# Designing a Minibinder for YhbY, One Mutation at a Time

The target is YhbY, a ribosome assembly RNA-binding protein from Electrothrix; the sequence used here may be one domain of it.

Target sequence: MTTEKESKKNKKPQVNLNGRQNKYLRGLGHHVDPIVYVGKEGISENVVQSVLDALRTRELIKVKLGQNCEVPKKEAAEHLAKDSGAALVQLIGKMVLLYMPNKKLDREQRIVLPK

Starting minibinder: MRYIRRFFRRFDEFLIEWDGDDYGEFYRFLKRNAREFLEELRNSEDPRFRYLYRKLYRVYRRLERGGPNREAFERFYYYYWQLDYYAYERYGIQ

Co-folded model of the target and the binder:
Amino acid sequence: MTTEKESKKNKKPQVNLNGRQNKYLRGLGHHVDPIVYVGKEGISENVVQSVLDALRTRELIKVKLGQNCEVPKKEAAEHLAKDSGAALVQLIGKMVLLYMPNKKLDREQRIVLPK
Amino acid sequence: MRYIRRFFRRFDEFLIEWDGDDYGEFYRFLKRNAREFLEELRNSEDPRFRYLYRKLYRVYRRLERGGPNREAFERFYYYYWQLDYYAYERYGIQ
Repeated sequence: MTTEKESKKNKKPQVNLNGRQNKYLRGLGHHVDPIVYVGKEGISENVVQSVLDALRTRELIKVKLGQNCEVPKKEAAEHLAKDSGAALVQLIGKMVLLYMPNKKLDREQRIVLPK
Repeated sequence: MRYIRRFFRRFDEFLIEWDGDDYGEFYRFLKRNAREFLEELRNSEDPRFRYLYRKLYRVYRRLERGGPNREAFERFYYYYWQLDYYAYERYGIQ
């Protein structure tokens, strides 16, 4: 078990969504193009860092699991969400939709979730 | 709203297992599963359901005539999402 201090280097608390928020984000995510790709090596620290880098500039991102990704896609989606702290919004085909609020973004770049 | 709930569950399951690029498989899923769902929307007393029926049915007819493709899936999903969100908000259907 990793100590809490060692696991907090880049960690935010795990984002949680209620059902309304999840459904809202699924709609927004319909038009999002993937910007992070997972290949043969699976969910590496480099992939998780790419997710975190993408989330710095966008609150809602899509990750594509490549044809050569051998990790089962449900496992990959859960792993990406856990290690990034982002909420797993949806898994469709080989696309994983992730959400993380970022208050450092301009208000026009931020997603306003329904209550 | 028995058939609307059933379709939501089956479509969610389909989307998880779907390859993501096989639009023929998507069309076959609709052929097997959409009839009673679409009829329940069409016959609903809720005008929002009837509106969404017309949009979803139009896309389905295009799939039949012009064949399955990415644009048809994306258009279906756009209206499906509006329905899914509205059904949750208005009736608590998850």

Every structure and every binding outcome below is computed by a model, not measured, so real experiments could disagree.

## D84S

How would you describe the impact of D84S on binding?

Negligible, most likely. D84 sits on the binder's helix 4, where its negative charge forms a salt bridge with the target's K23 and its side chain rests against that lysine. Serine has no charge and is smaller, but it is still polar, and in the model S84 keeps a hydrogen bond to K23. Elsewhere, the binder's I16 picks up a contact with the target's K74. The surviving hydrogen bond may be why so little changes. D84 stays in the running best.

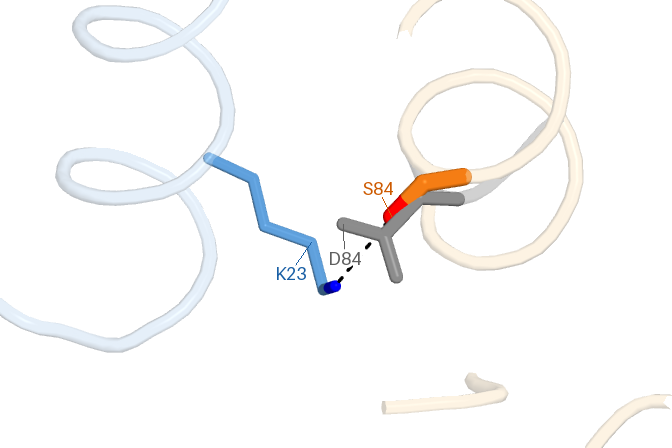
The D84S mutation beside the target's K23, with the old side chain in gray, the new one in orange and the target in blue. In every panel, a dashed line is a polar contact in that particular model; a bond that most other predictions lack is treated as absent in the text.

## L15V + E89Q

Relative to the running best, would L15V + E89Q be expected to raise or lower binding to the target?

Lower it, most likely, and by a large margin. L15, on helix 1, packs against the target's I92 and pairs backbone to backbone with the target's G93. E89, near the end of helix 4, forms a salt bridge with the target's R20. Valine is a shorter greasy side chain, and glutamine is close to glutamate in size but has no charge. The model can't place this variant reliably against the target, so there are no new contacts to read. Losing the charge opposite R20 probably hurts, but the two mutations came together and their shares can't be separated. Neither is kept.

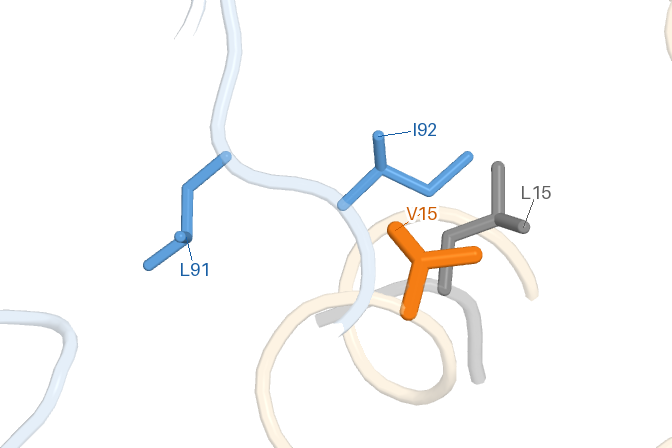
The L15V mutation near the target's L91 and I92.

## E89R

Can I order E89R without worrying about losing binding?

No, binding likely drops. This variant changes position 89 alone, swapping the binder's negative glutamate for a positive arginine. Before the change, E89 packs against the target's R20 and forms a salt bridge with it. Afterwards, the predicted placement is too uncertain to say what R89 touches. The likely reason is simple: two positive charges repel, so an arginine facing R20 replaces an attraction with a clash of like charges. The running best keeps E89.

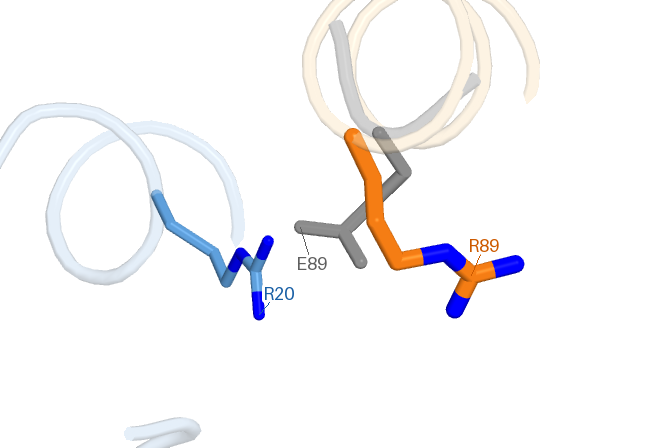
The E89R mutation beside the target's R20.

## F73Y

What is the net effect on binding when the running best is altered to give the F73Y variant?

A net gain in predicted binding, and a large one. Position 73 is on the binder's helix 4. As phenylalanine it makes no lasting contact with the target; as tyrosine it packs against the target's H30. The two side chains differ only by a hydroxyl group, which makes the ring more polar at its tip. That may suit a spot beside a histidine better than a purely greasy ring does, although the size of the gain is more than one new contact readily explains. F73Y joins the running best, so position 73 is now Y73.

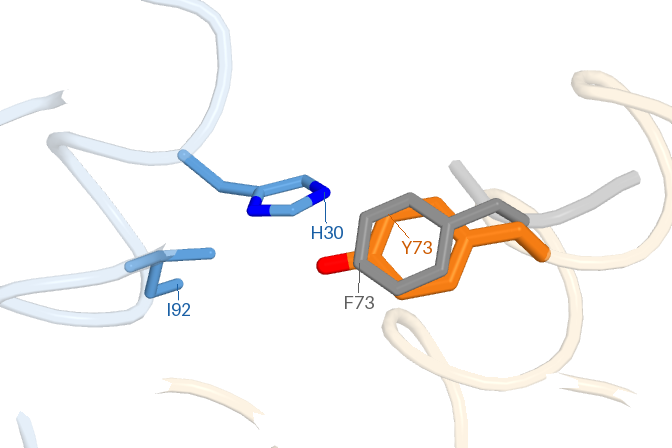
The F73Y mutation with the target's H30 and I92.

## Y73N + E74H

Assess whether the Y73N + E74H variant is likely to gain or lose affinity for the target.

Likely to lose affinity, and heavily. Both positions are on helix 4, facing the target's H30. Y73 packs on that histidine, while its neighbor E74 packs on it and hydrogen-bonds to it. In the variant, N73 reaches nothing on the target. H74 touches both H30 and H31, but its hydrogen bond now goes to H31. The damage also spreads along the helix: the binder's Y77 loses its hydrogen bond to the target's Q90, and W81 loses the one its side chain makes to the backbone of K23. Asparagine is small and has no ring, so it is a poor stand-in for tyrosine, but this pair alone can't show which mutation does the harm. Y73 and E74 both stay.

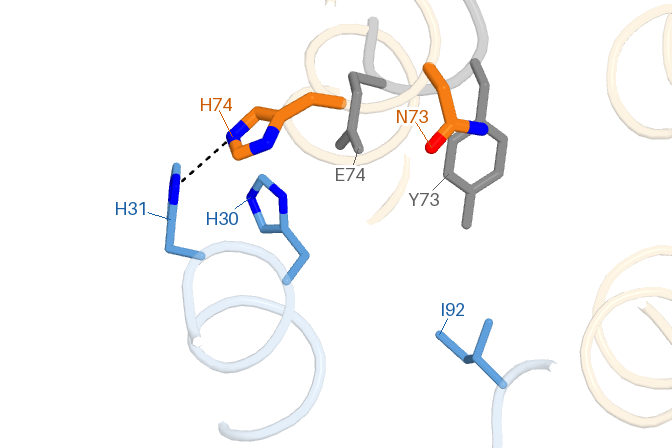
The Y73N and E74H mutations with the target's H30, H31 and I92.

## I16V + E74H

Is the interaction with the target likely to be reinforced by I16V + E74H?

Yes, likely reinforced. On helix 1, I16 hydrogen-bonds through its backbone to the target's K73 and rests against K74. V16 does the same, as might be expected from a side chain that is only slightly smaller and just as greasy. On helix 4, E74 packs on the target's H30 and hydrogen-bonds to it. H74 keeps both interactions and adds packing on H31. That extra contact is the clearest visible difference, though the two mutations were made together and the gain can't be assigned to either. It does show that E74H can sit in an improved design when Y73 is present. Both mutations enter the running best.

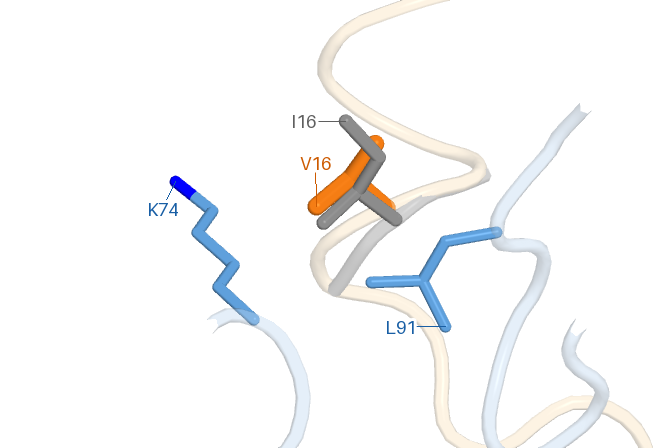
The I16V mutation with the target's K74 and L91.

## H74L

How would you describe the impact of H74L on binding?

Negative, most likely. H74 on helix 4 currently hydrogen-bonds to the target's H30 and packs on both H30 and H31. L74 still leans on H30, but the hydrogen bond and the contact with H31 are gone. The neighboring Y73 also loses its packing on H30. Leucine is greasy and can't hydrogen-bond through its side chain, so it probably gives up the polar half of what histidine offers here. H74 remains in the running best.

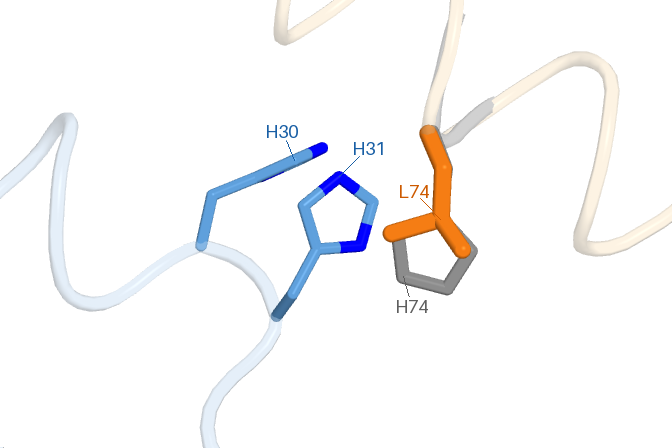
The H74L mutation beside the target's H30 and H31.

## G67A + Y73F

Relative to the running best, would G67A + Y73F be expected to raise or lower binding to the target?

Lower it, most likely. G67 lies in a loop of the binder and doesn't touch the target, either as glycine or as alanine. Y73, on helix 4, packs on the target's H30, and with phenylalanine there the contact fades to almost nothing. Y73F takes away the same hydroxyl that F73Y added, and the prediction moves the opposite way, which fits the idea that a tyrosine is preferred here. G67A could still contribute through the loop's shape, so the pair doesn't settle the matter. Both mutations are dropped.

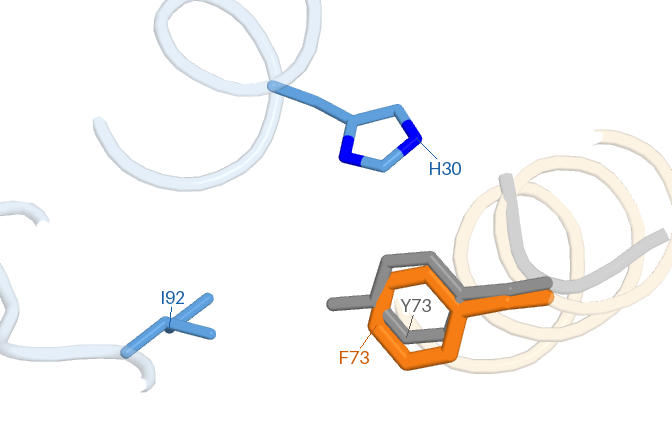
The Y73F mutation with the target's H30 and I92.

## Y85W

Can I order Y85W without worrying about losing binding?

No, binding likely drops. Y85 sits on helix 4 and packs against the target's R20, K23 and Y24. Tryptophan keeps all three contacts and adds one with the target's P114, so by contacts alone it looks like a fair trade. The cost that shows is next door, where the binder's E89 no longer packs on R20. Tryptophan is bulkier than tyrosine, and that extra size may disturb its surroundings, but the contacts only partly account for the result. Y85 stays.

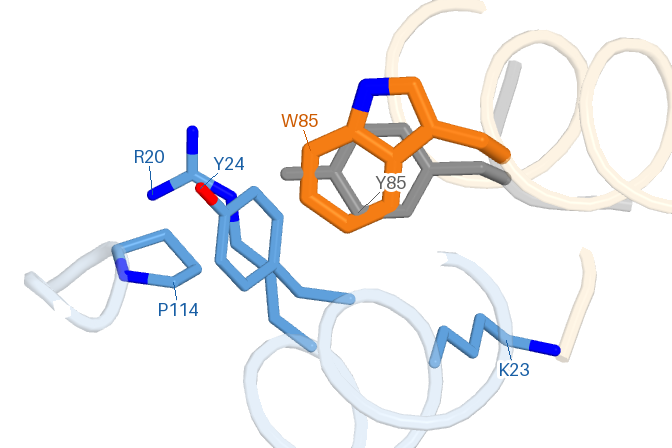
The Y85W mutation among the target's R20, K23, Y24 and P114.

## E17Y + Y88Q

What is the net effect on binding when the running best is altered to give the E17Y + Y88Q variant?

A net loss in predicted binding, and a large one. E17, on helix 1, forms a salt bridge with the target's K74. Y88, on helix 4, lays its ring over the target's G19, R20 and K23. The variant removes a negative charge from the first site and an aromatic ring from the second, and the model no longer finds a dependable placement for it. Each loss could plausibly hurt, but with both made at once, neither can be singled out. The running best keeps E17 and Y88.

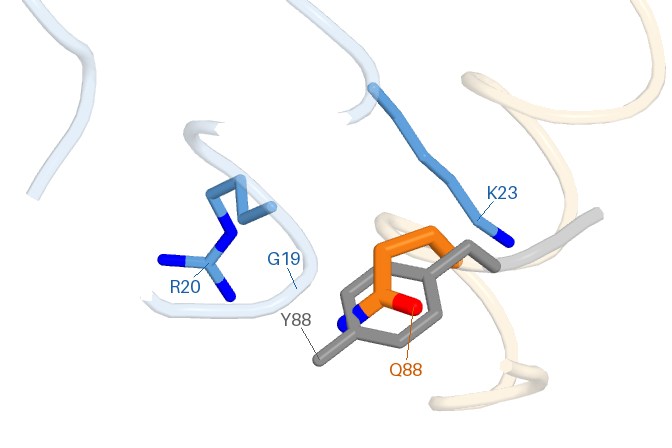
The Y88Q mutation with the target's G19, R20 and K23.

## F8V + Q82L

Assess whether the F8V + Q82L variant is likely to gain or lose affinity for the target.

Likely to gain affinity. This is a surprise from the contacts, because neither position touches the target before or after the change. F8 is on helix 1 and Q82 is on helix 4. The only difference recorded at the interface is a loss: the binder's W81 stops packing on the target's R26. Nothing in the contacts explains the improvement. An effect inside the binder itself is possible, but that is a guess. Both mutations are carried forward in the running best.

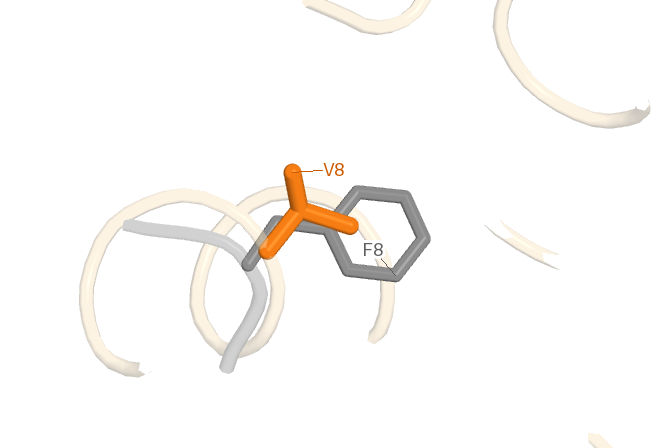
The F8V mutation on the binder, with no target residue close enough to be drawn.

## Y88L

Is the interaction with the target likely to be reinforced by Y88L?

No, likely undermined. Y88 on helix 4 packs on the target's G19, R20 and K23, and L88 holds on to none of them. The neighborhood shifts too. The binder's Y85 gains a hydrogen bond to R20 and a contact with P114, while Y77 loses its packing on I92. Those gains don't appear to make up for the losses. Leucine has neither the flat ring nor the hydroxyl of tyrosine, so it probably covers this charged patch less well. Y88 is retained.

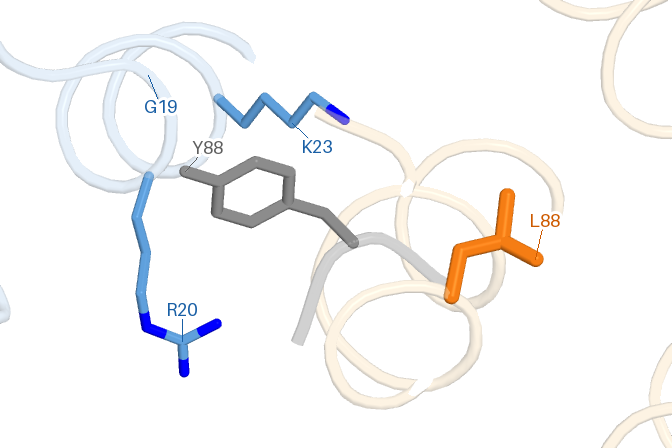
The Y88L mutation with the target's G19, R20 and K23.

## K31R + Y88L

How would you describe the impact of K31R + Y88L on binding?

Negative, most likely. K31 is on helix 2, away from the target, and arginine there makes no contact either; the positive charge is simply kept. At position 88, leucine again loses tyrosine's packing on the target's G19, R20 and K23. The result matches that of Y88L alone, so K31R offers no visible rescue. The running best is unchanged.

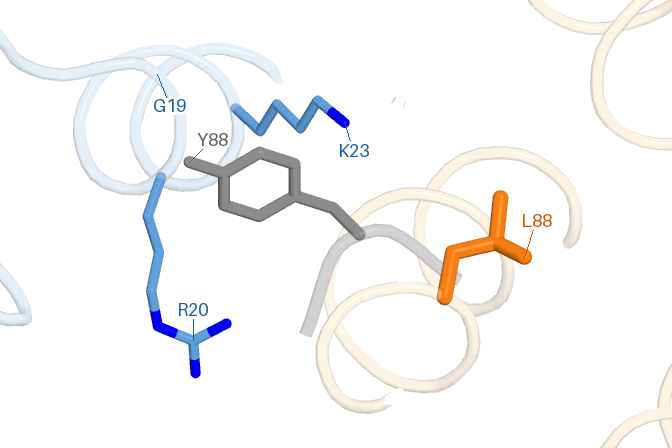
The Y88L mutation, made here alongside K31R, with the target's G19, R20 and K23.

## R48Y

Relative to the running best, would R48Y be expected to raise or lower binding to the target?

Neither; it would likely leave binding unchanged. R48 is on helix 3 and has no lasting contact with the target, and Y48 has none either. Swapping a charged side chain for an aromatic one is a big chemical change, but out of the target's reach it has little to act on directly. R48 stays.

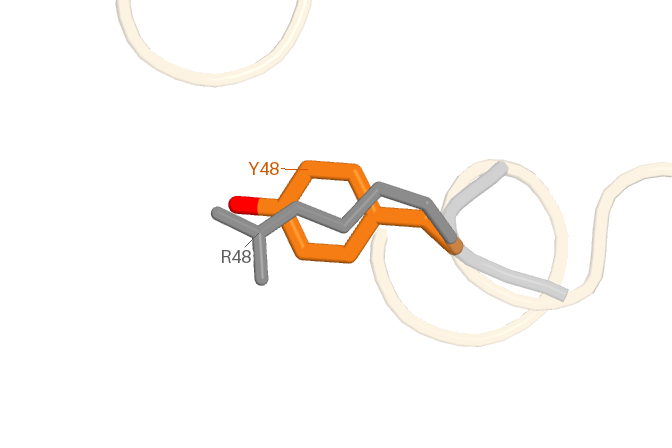
The R48Y mutation on the binder, with no target residue close enough to be drawn.

## R48Y + Y88L

Can I order R48Y + Y88L without worrying about losing binding?

Yes, binding should hold steady, at least in the model. Y48 again stays clear of the target. The difference is at position 88, where L88 now packs on the target's R20 and K23 and gives up only G19. In the two earlier variants with Y88L, leucine kept none of these contacts and predicted binding fell. Holding two of the three may explain the milder outcome, but why leucine settles better here isn't clear from the contacts. Neither mutation is adopted.

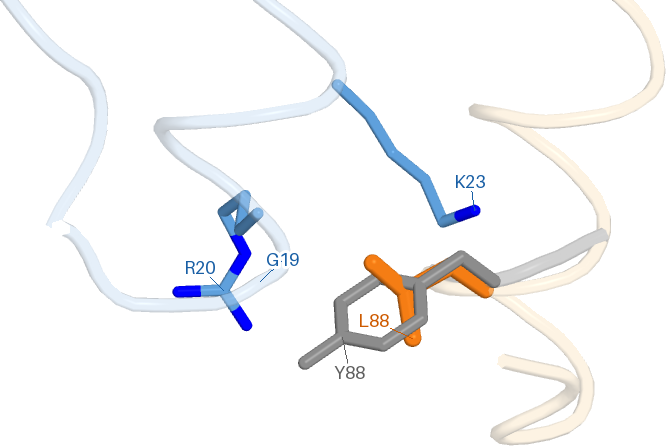
The Y88L mutation, made here alongside R48Y, with the target's G19, R20 and K23.

## D12E + Y77R

What is the net effect on binding when the running best is altered to give the D12E + Y77R variant?

A net loss in predicted binding, and a large one. D12, on helix 1, forms a salt bridge with the target's R26, and E12 preserves it. Y77, on helix 4, packs on the target's H30 and I92 and hydrogen-bonds to Q90. R77 packs on H30 and hydrogen-bonds to it, but loses both I92 and Q90. A charged arginine is probably a poor match for greasy I92. The contacts therefore point toward position 77, though the pair was never split. Both original residues stay.

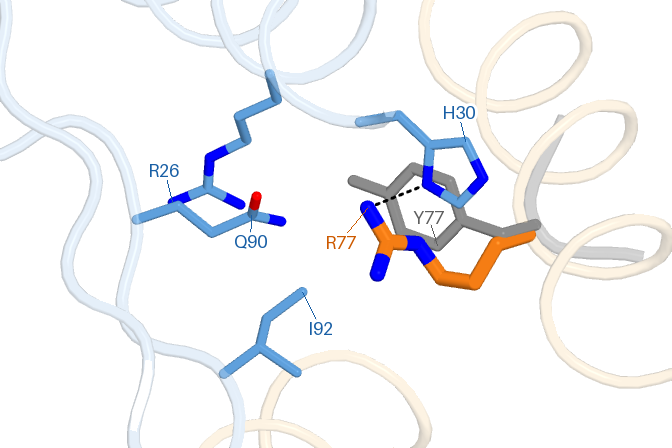
The Y77R mutation with the target's R26, H30, Q90 and I92.

## The final design

The overall best is the starting minibinder with F8V, I16V, F73Y, E74H and Q82L, and it is predicted to bind far better than the start.

Final sequence: MRYIRRFVRRFDEFLVEWDGDDYGEFYRFLKRNAREFLEELRNSEDPRFRYLYRKLYRVYRRLERGGPNREAYHRFYYYYWLLDYYAYERYGIQ

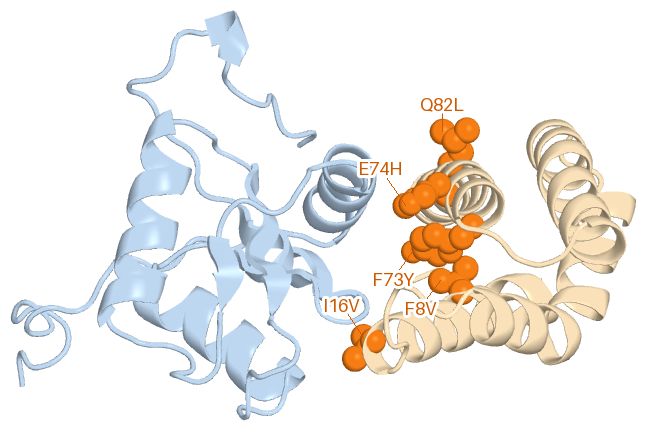
The whole final complex, with the target in pale blue, the binder in pale orange and the side chains that differ from the start shown as orange spheres.

## What this target wants from a binder

The predictions favor a binder whose helix 4 carries most of the interface, with helix 1 supporting it.

Along helix 4, aromatic side chains do much of the work. Position 73 favors tyrosine beside the target's H30: gaining its hydroxyl helps, and the variant that removes it does worse. Position 74 favors histidine over leucine, since it can both pack and hydrogen-bond near H30 and H31. Position 85 favors tyrosine over the bulkier tryptophan. Position 88 favors tyrosine over the target's G19, R20 and K23, although leucine is tolerated in one pairing. Y77 bridges H30, Q90 and I92, and arginine looks like a poor substitute, with the caveat that it was tried only alongside D12E.

The target's face is rich in positive charge, so negative side chains suit it. E89 opposite R20 is the clearest case, because reversing its charge is predicted to weaken binding. D12 and E17 pair with R26 and K74, but neither was tested alone. D84 is more forgiving, as serine can stand in for it.

On helix 1, L15 offers a greasy contact for I92, and position 16 accepts valine while keeping its backbone hydrogen bond to K73.

What to avoid, then, is positive charge facing R20, loss of the tyrosine at 73, and a purely greasy side chain at 74. Positions away from the target deserve attention too: F8V + Q82L is predicted to help without touching it, for reasons the contacts don't reveal.